# Fitting a helical minibinder to the recombinase XerD

A surface that mixes hydrocarbon with charge poses a chemical problem. Covering nonpolar side chains is favorable, but every polar group stripped of water needs a new partner. This site on the integrase/recombinase XerD from Nitrosomonadaceae was such a surface, with leucine, valine and proline lying alongside histidine, arginine and lysine.

Target sequence: MKRNRCLTNEEEAKLRRVMRRRGDLMGRRDYGWLRLLLTTGMRLAEFSMLTIGDARASFVTGRLFIPKELRKREACDLAVYAKGEALDALRDLVGVCGEMADMSVARLPDSHPLVLSRNGKAMSPRAYQQRMKEIAREAGIDPAISPHWLRHTFAVTFLEASEGSPQAALLRLKNLLGHTSIASCMEYLSMSRGDVGTEIERIFPSRRRMRAPALRKAYEARIGV

The starting design was a 63-residue minibinder that met the target with two helices and the loop between them.

Starting sequence: MSRKIWIKVYIKGLLKFLDAEAKKDDDGGSTKKTSDKRFEKMVKSVYKQMDKLEKKKKKKKLS

Predicted structure:
Amino acid sequence: MKRNRCLTNEEEAKLRRVMRRRGDLMGRRDYGWLRLLLTTGMRLAEFSMLTIGDARASFVTGRLFIPKELRKREACDLAVYAKGEALDALRDLVGVCGEMADMSVARLPDSHPLVLSRNGKAMSPRAYQQRMKEIAREAGIDPAISPHWLRHTFAVTFLEASEGSPQAALLRLKNLLGHTSIASCMEYLSMSRGDVGTEIERIFPSRRRMRAPALRKAYEARIGV
Amino acid sequence: MSRKIWIKVYIKGLLKFLDAEAKKDDDGGSTKKTSDKRFEKMVKSVYKQMDKLEKKKKKKKLS
């Protein structure tokens, strides 16, 4: 079995470039979950169970929540931050679901999968692995890639970009990756908008461009009209 | 010691830990030890490696 690793900066850039240029529905779906995994570090098995209801709740709470009952080998709930680029990716994925269903996203049931396969069912962990290999071939990078590399890349990016001591950064990363005791987890889950959420937003900033009406409004405010 | 030097040691330990966790996830096996304890063991191992590197640098500088 091949050893998992993280993406290099060049490999990540190649993947993002290939996927960003895809305007088709499946391409936008795949860039959405690629970005979300890169910016939250979620385990694939837990990520694959997310629904539209989970995404809608995160728009209110700022957190994506995985109850402990759905987590293999972990004693407590997980909450990751739906901020910055992760929030952008969530919005894009919900939008893709609305387009695939040809309906307003508000009418999608809470139980609707966040990421659909072409068959209309939730995308399986095996399907993610297969799509990762296809994307890697398109981008000209190592075909041994797996969704685990995205979680590893998140962890390395966070640690390299974090401020303060590496000990403190590792503790924050431990919580973000969901490798914590029940006692520590309960404290961490109670912090809906802590310094860690701001740190995530700084490290993985939103990349959305301002829309034309917002650009005009900002210009008019600047020049006093 | 520069942040670039010690961060590389931390990243190496972290990636080794995450690779091991990924293999456990893929195998579908259960384990009785919590990932909390396995993470803390990795942290202790990294600290020991950093201490050894600092001691080697002190000996080389004195010789």

All structures and binding outcomes here were computed, not measured. Each variant was made from the working design, meaning the best so far, and compared with it.

## 1. Binder position 26

For the variant with glutamate in place of Asp26, predicted affinity held about steady. Both acids, on the first helix, lay against target His148 and hydrogen-bonded to it. The longer side chain apparently did the same job, and the working design kept its aspartate.

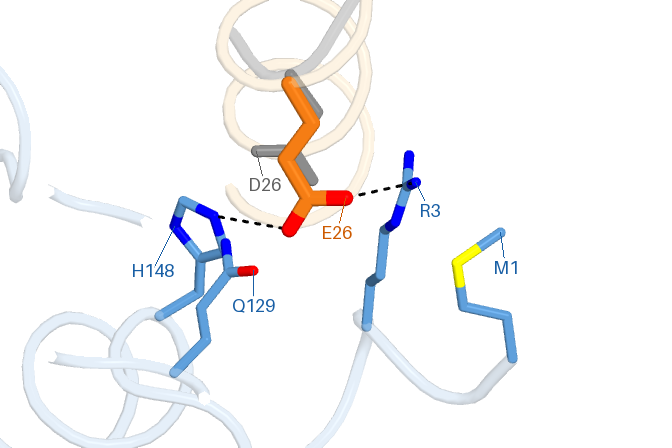
Glutamate in place of Asp26 near target Gln129 and His148, with the old side chain gray, the new one orange and target residues blue. Dashes in these pictures mark polar contacts in a single prediction; the description keeps to bonds found in a majority of the models.

## 2. Binder positions 10 and 19

Introduced together, histidine in place of Tyr10 and tyrosine in place of Asp19 were a major setback for predicted binding. On the first helix, Tyr10 had covered target Pro166 and Leu170, while Asp19 had hydrogen-bonded to target Asn4. The variant could not be placed reliably on the target, and neither replacement could be singled out.

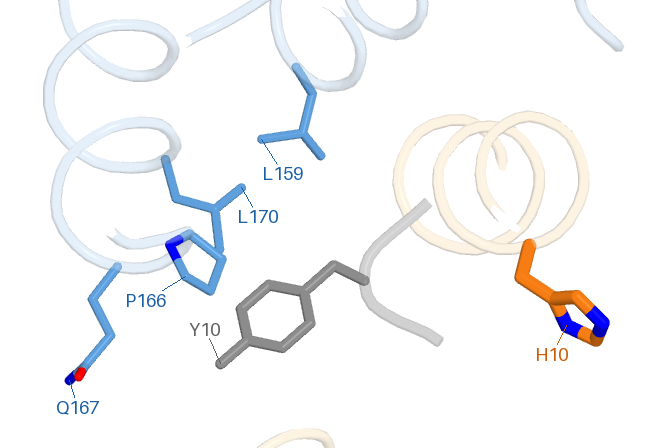
Histidine in place of Tyr10, laid onto the earlier design's pose, with target Leu159, Pro166, Gln167 and Leu170.

## 3. Binder positions 17 and 39

With leucine in place of both Phe17 and Phe39, the binder showed a large loss in predicted affinity. The rings, one from each helix, had both rested against target His179, and Phe39 had also reached target Leu170 and Lys174. No dependable pose emerged. Leucine is smaller and lacks a flat face, so lost aromatic packing at either position was a plausible cause.

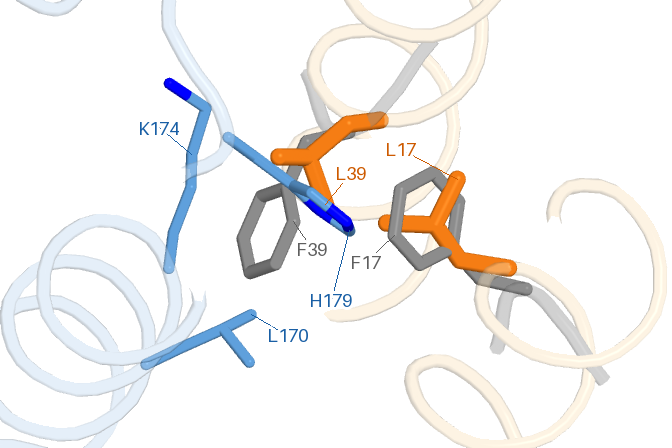
Leucine in place of Phe39 and Phe17, with target Leu170, Lys174 and His179.

## 4. Binder position 29

The binder with phenylalanine in place of Gly29 was predicted to underperform the working design. This loop glycine had made a backbone hydrogen bond to target Arg73, whereas the ring found no lasting partner. Binder Ser35 also lost its hydrogen bond to target Glu74. Glycine permits backbone angles that other residues resist, and the loop may have relied on that freedom.

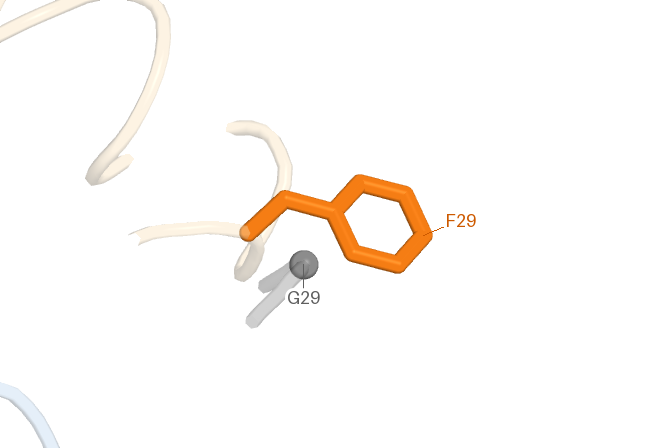
Phenylalanine in place of Gly29, with no target residue close enough to be drawn.

## 5. Binder position 3

For the variant with leucine in place of Arg3, predicted affinity declined. Near the start of the first helix, arginine had hydrogen-bonded to the backbone of target Ser162 and Gly164. Leucine only grazed target Pro166. Exposed loop carbonyls suit a long hydrogen-bond donor, which a hydrocarbon side chain presumably could not replace.

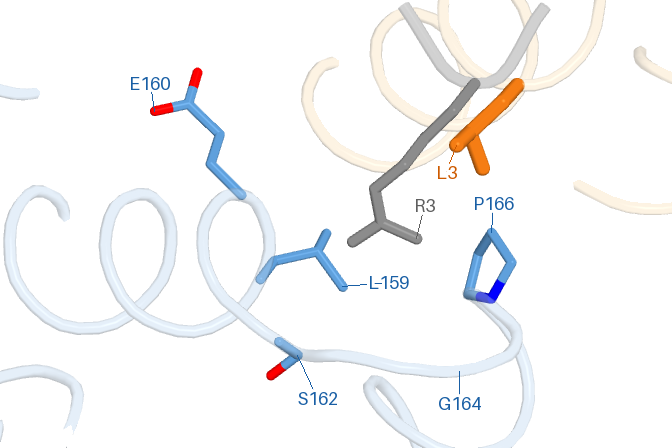
Leucine in place of Arg3, with target Ser162, Gly164 and Pro166.

## 6. Binder position 10

Introduced into this binder, leucine in place of Tyr10 was a predicted improvement for binding. Tyrosine had touched target Pro166 and Leu170, and leucine kept only the proline contact. Nearby, however, binder Arg3 gained a side-chain hydrogen bond to target Ser162 and contact with Pro166, while binder Trp6 reached target Gln167.

A compact nonpolar residue may have let this end of the helix settle better, although binder Leu14 lost contact with target Ala155 and Leu173. This variant became the working design.

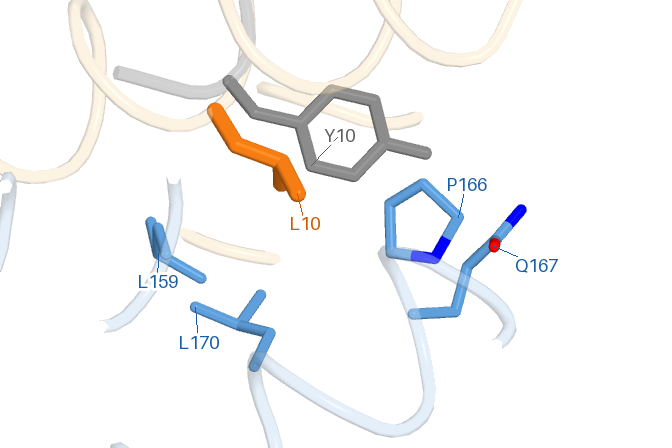
Leucine in place of Tyr10, with target Leu159, Pro166, Gln167 and Leu170.

## 7. Binder position 23

With arginine in place of Lys23, predicted affinity stayed level with the working design. Either side chain, on the first helix, merely brushed the target's N-terminal segment around Lys2 and Asn4. Exchanging positive charges at the rim seemed to matter little, and lysine stayed.

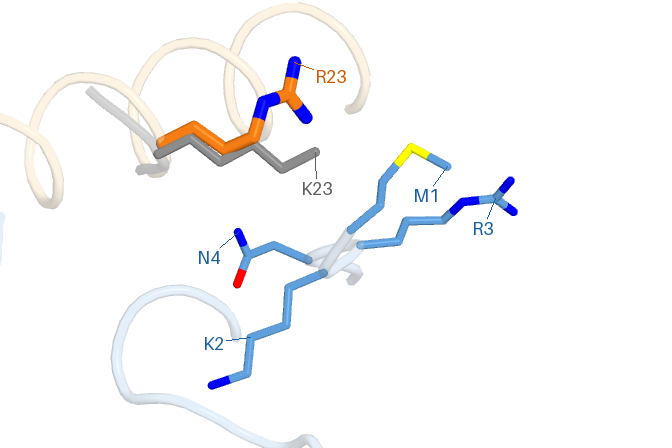
Arginine in place of Lys23, with target Met1, Lys2, Arg3 and Asn4.

## 8. Binder positions 19 and 30

The binder with glutamate in place of Asp19 and tyrosine in place of Ser30 was predicted to outbind the working design. Asp19 had hydrogen-bonded to target Asn4, while glutamate only skimmed target Lys2, Arg5 and His152. In the loop, serine had hardly reached target Arg73, but tyrosine lay against target Arg43.

Elsewhere, binder Lys32 gained a hydrogen bond to the backbone of target Thr180, and binder Glu21 lost its salt bridge to target Arg43. An aromatic ring is a good partner for arginine's flat, charged end, but neither replacement was tested alone, so the credit belonged to the pair. Both were carried forward.

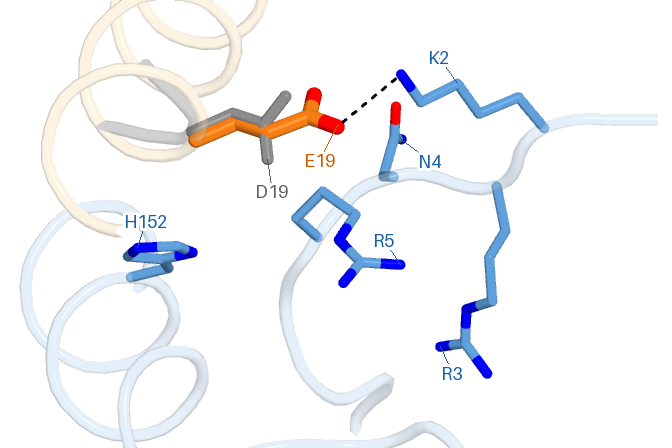
Glutamate in place of Asp19, with target Lys2, Asn4, Arg5 and His152.

## 9. Binder position 22

For the variant with aspartate in place of Ala22, predicted affinity fell sharply. Alanine, on the first helix, had nestled against target His148. Aspartate kept that contact and added a hydrogen bond to target His152, but the backbone of binder Leu18 lost its own bond to that histidine, and binder Tyr30 left target Arg43. A larger, charged group probably fitted poorly here, and Ala22 was retained.

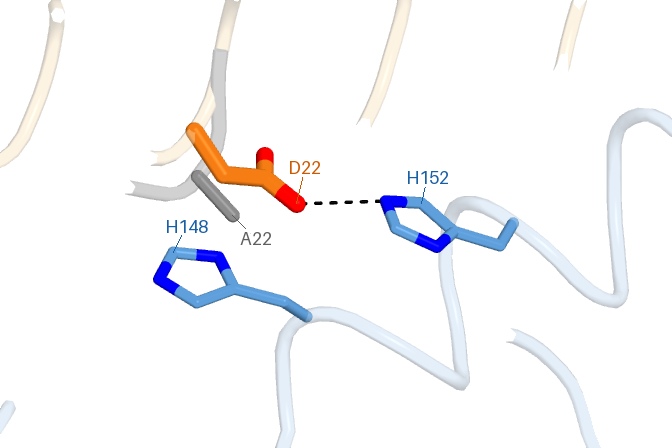
Aspartate in place of Ala22, with target His148 and His152.

## 10. Binder positions 22 and 47

Introduced together, aspartate in place of Ala22 and leucine in place of Tyr47 were a severe setback for predicted binding. Aspartate now hydrogen-bonded to target Asn4, His148 and His152, while leucine preserved tyrosine's contact from the second helix to target Gln167. Binder Arg3 lost its bond to the backbone of target Gly164. Since the aspartate had been very costly alone, little could be concluded about position 47.

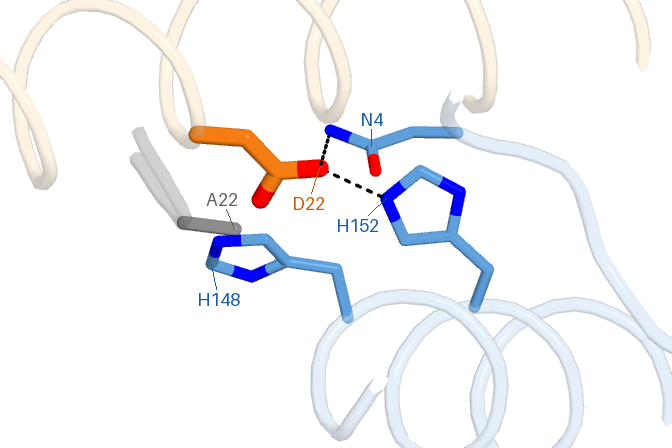
Aspartate in place of Ala22, with target Asn4, His148 and His152.

## 11. Binder position 36

With leucine in place of Asp36, the binder showed a steep loss in predicted affinity. From the second helix, aspartate had both touched and hydrogen-bonded to target His179. Leucine leaned on target Thr180 instead. Its side chain cannot form hydrogen bonds, so the loss of a polar partner for the histidine was a likely explanation.

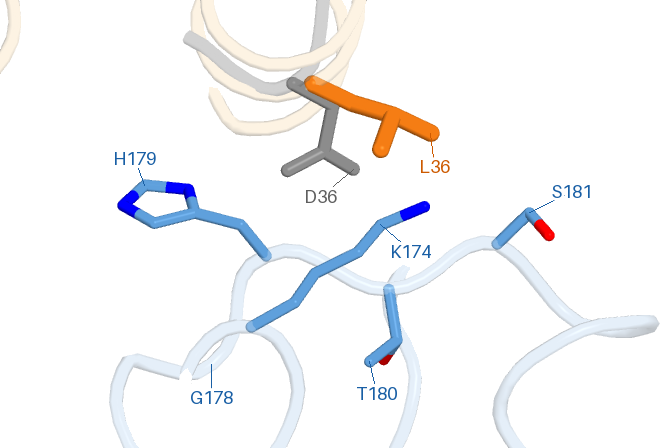
Leucine in place of Asp36, with target Lys174, His179 and Thr180.

## 12. Binder position 46

The binder with alanine in place of Val46 was predicted to fall far short of the working design. Neither residue, on the second helix, made persistent contact with the target, so direct contacts did not explain the result. Several contacts along the first helix shifted, suggesting that valine may have helped hold the helices in register.

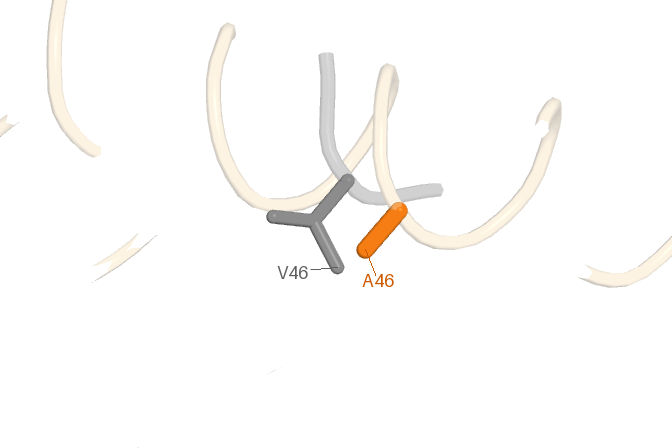
Alanine in place of Val46, with no target residue close enough to be drawn.

## 13. Binder position 17

For the variant with tyrosine in place of Phe17, predicted affinity dropped greatly. The ring's packing against target His179 gave way to a hydrogen bond. Binder Asp36 also stopped resting against that histidine, and binder Asp26 lost its bond to target Gln129. The added hydroxyl may have disturbed a close fit that was worth more than the new bond.

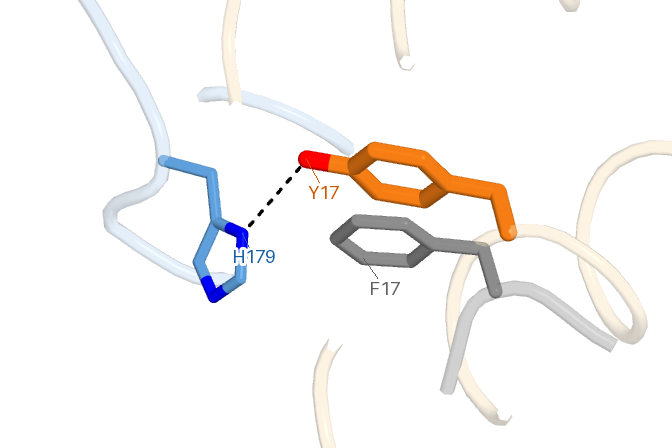
Tyrosine in place of Phe17, with target His179.

## 14. Binder positions 32 and 36

Introduced together, proline in place of Lys32 and leucine in place of Asp36 were a large setback for predicted binding. These second-helix residues had hydrogen-bonded to the backbone of target Thr180 and to target His179, respectively. The variant's pose was uncertain. Proline can strain a helix, but the leucine had already been damaging alone, leaving proline's share unknown.

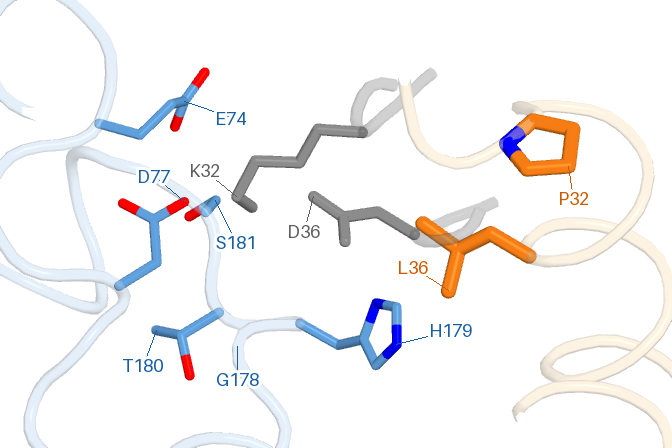
Proline in place of Lys32 and leucine in place of Asp36, laid onto the earlier design's pose, with target His179 and Thr180.

## 15. Binder positions 3 and 17

With lysine in place of Arg3 and tyrosine in place of Phe17, the binder showed a heavy loss in predicted affinity. Lysine kept the bond to the backbone of target Ser162, but not arginine's hold on target Gly164 and Pro166. Tyrosine again traded packing for a hydrogen bond to target His179. That replacement could have accounted for the loss by itself, so lysine's cost remained unresolved.

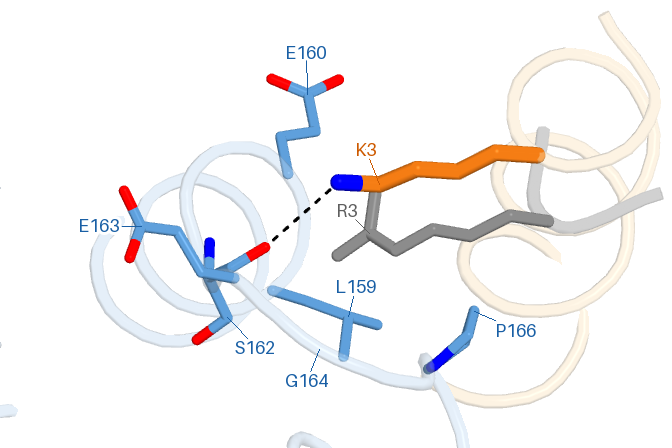
Lysine in place of Arg3, with target Ser162, Gly164 and Pro166.

## 16. Binder position 27

The binder with leucine in place of Asp27 was predicted to bind less well than the working design. Neither side chain, at the end of the first helix, engaged the target consistently, and the contacts offered no explanation. Aspartate may have better suited the turn into the loop.

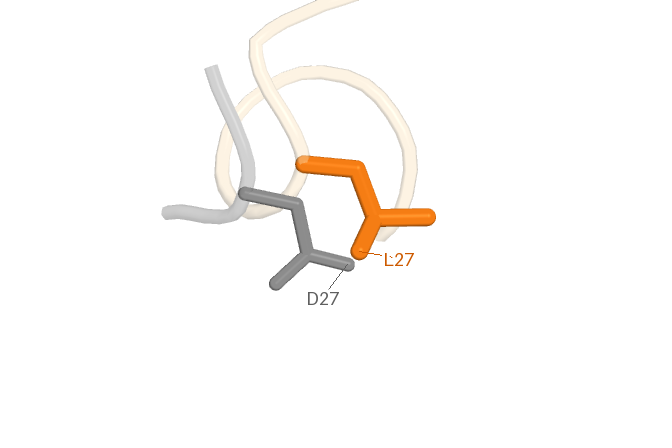
Leucine in place of Asp27, with no target residue close enough to be drawn.

## 17. Binder positions 22 and 32

For the variant with leucine in place of Ala22 and tyrosine in place of Lys32, predicted affinity declined steeply. Alanine had sat against target His148, and lysine had bonded to the backbone of target Thr180. No trustworthy pose was found. Crowding at position 22 would agree with the aspartate results, but the two replacements could not be separated.

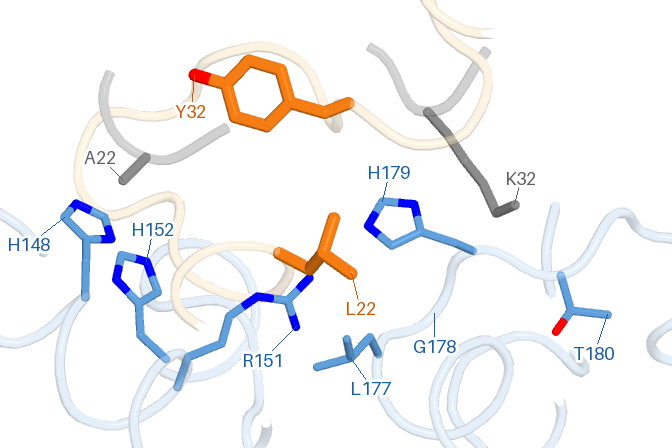
Tyrosine in place of Lys32 and leucine in place of Ala22, laid onto the earlier design's pose, with target His148, His152, His179 and Thr180.

## What the target favored

The best design was variant 8, carrying leucine in place of Tyr10, glutamate in place of Asp19 and tyrosine in place of Ser30. It had a confidently modelled interface and was predicted to bind far better than the start.

Final sequence: MSRKIWIKVLIKGLLKFLEAEAKKDDDGGYTKKTSDKRFEKMVKSVYKQMDKLEKKKKKKKLS

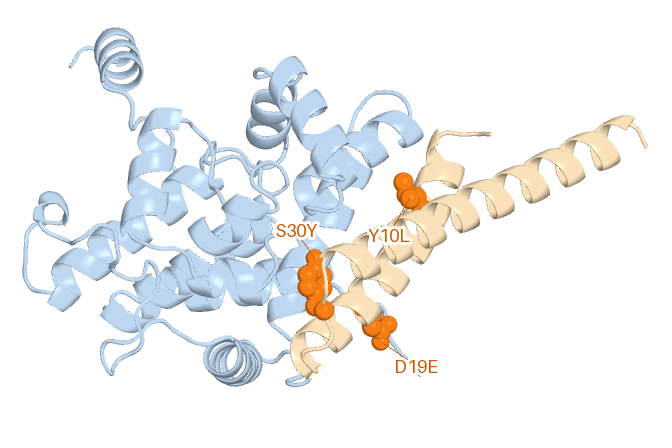
The final complex, with the target pale blue, the binder pale orange and the side chains that differ from the start as orange spheres.

Along the target's stretch from Val156 to Leu170, the predictions favored a hydrogen-bond donor, arginine, at binder position 3, and leucine over tyrosine at position 10. Binder Trp6, Ile7, Ile11, Leu15 and Val43 supplied further nonpolar contact, although none was varied.

Around target His179, they favored phenylalanine at binder position 17 and aspartate at 36, with binder Phe39 alongside. Beside target His148, they favored a small alanine at binder position 22 and accepted either acid at 26. Binder Tyr30, against target Arg43, was favored in combination with Glu19.

The predictions argued against replacing binder Arg3, Asp27, Gly29 or Asp36 with the hydrophobic residues tried, and against shrinking binder Val46. They also argued against aspartate at binder position 22 and tyrosine at 17, where new hydrogen bonds came at the expense of the existing fit.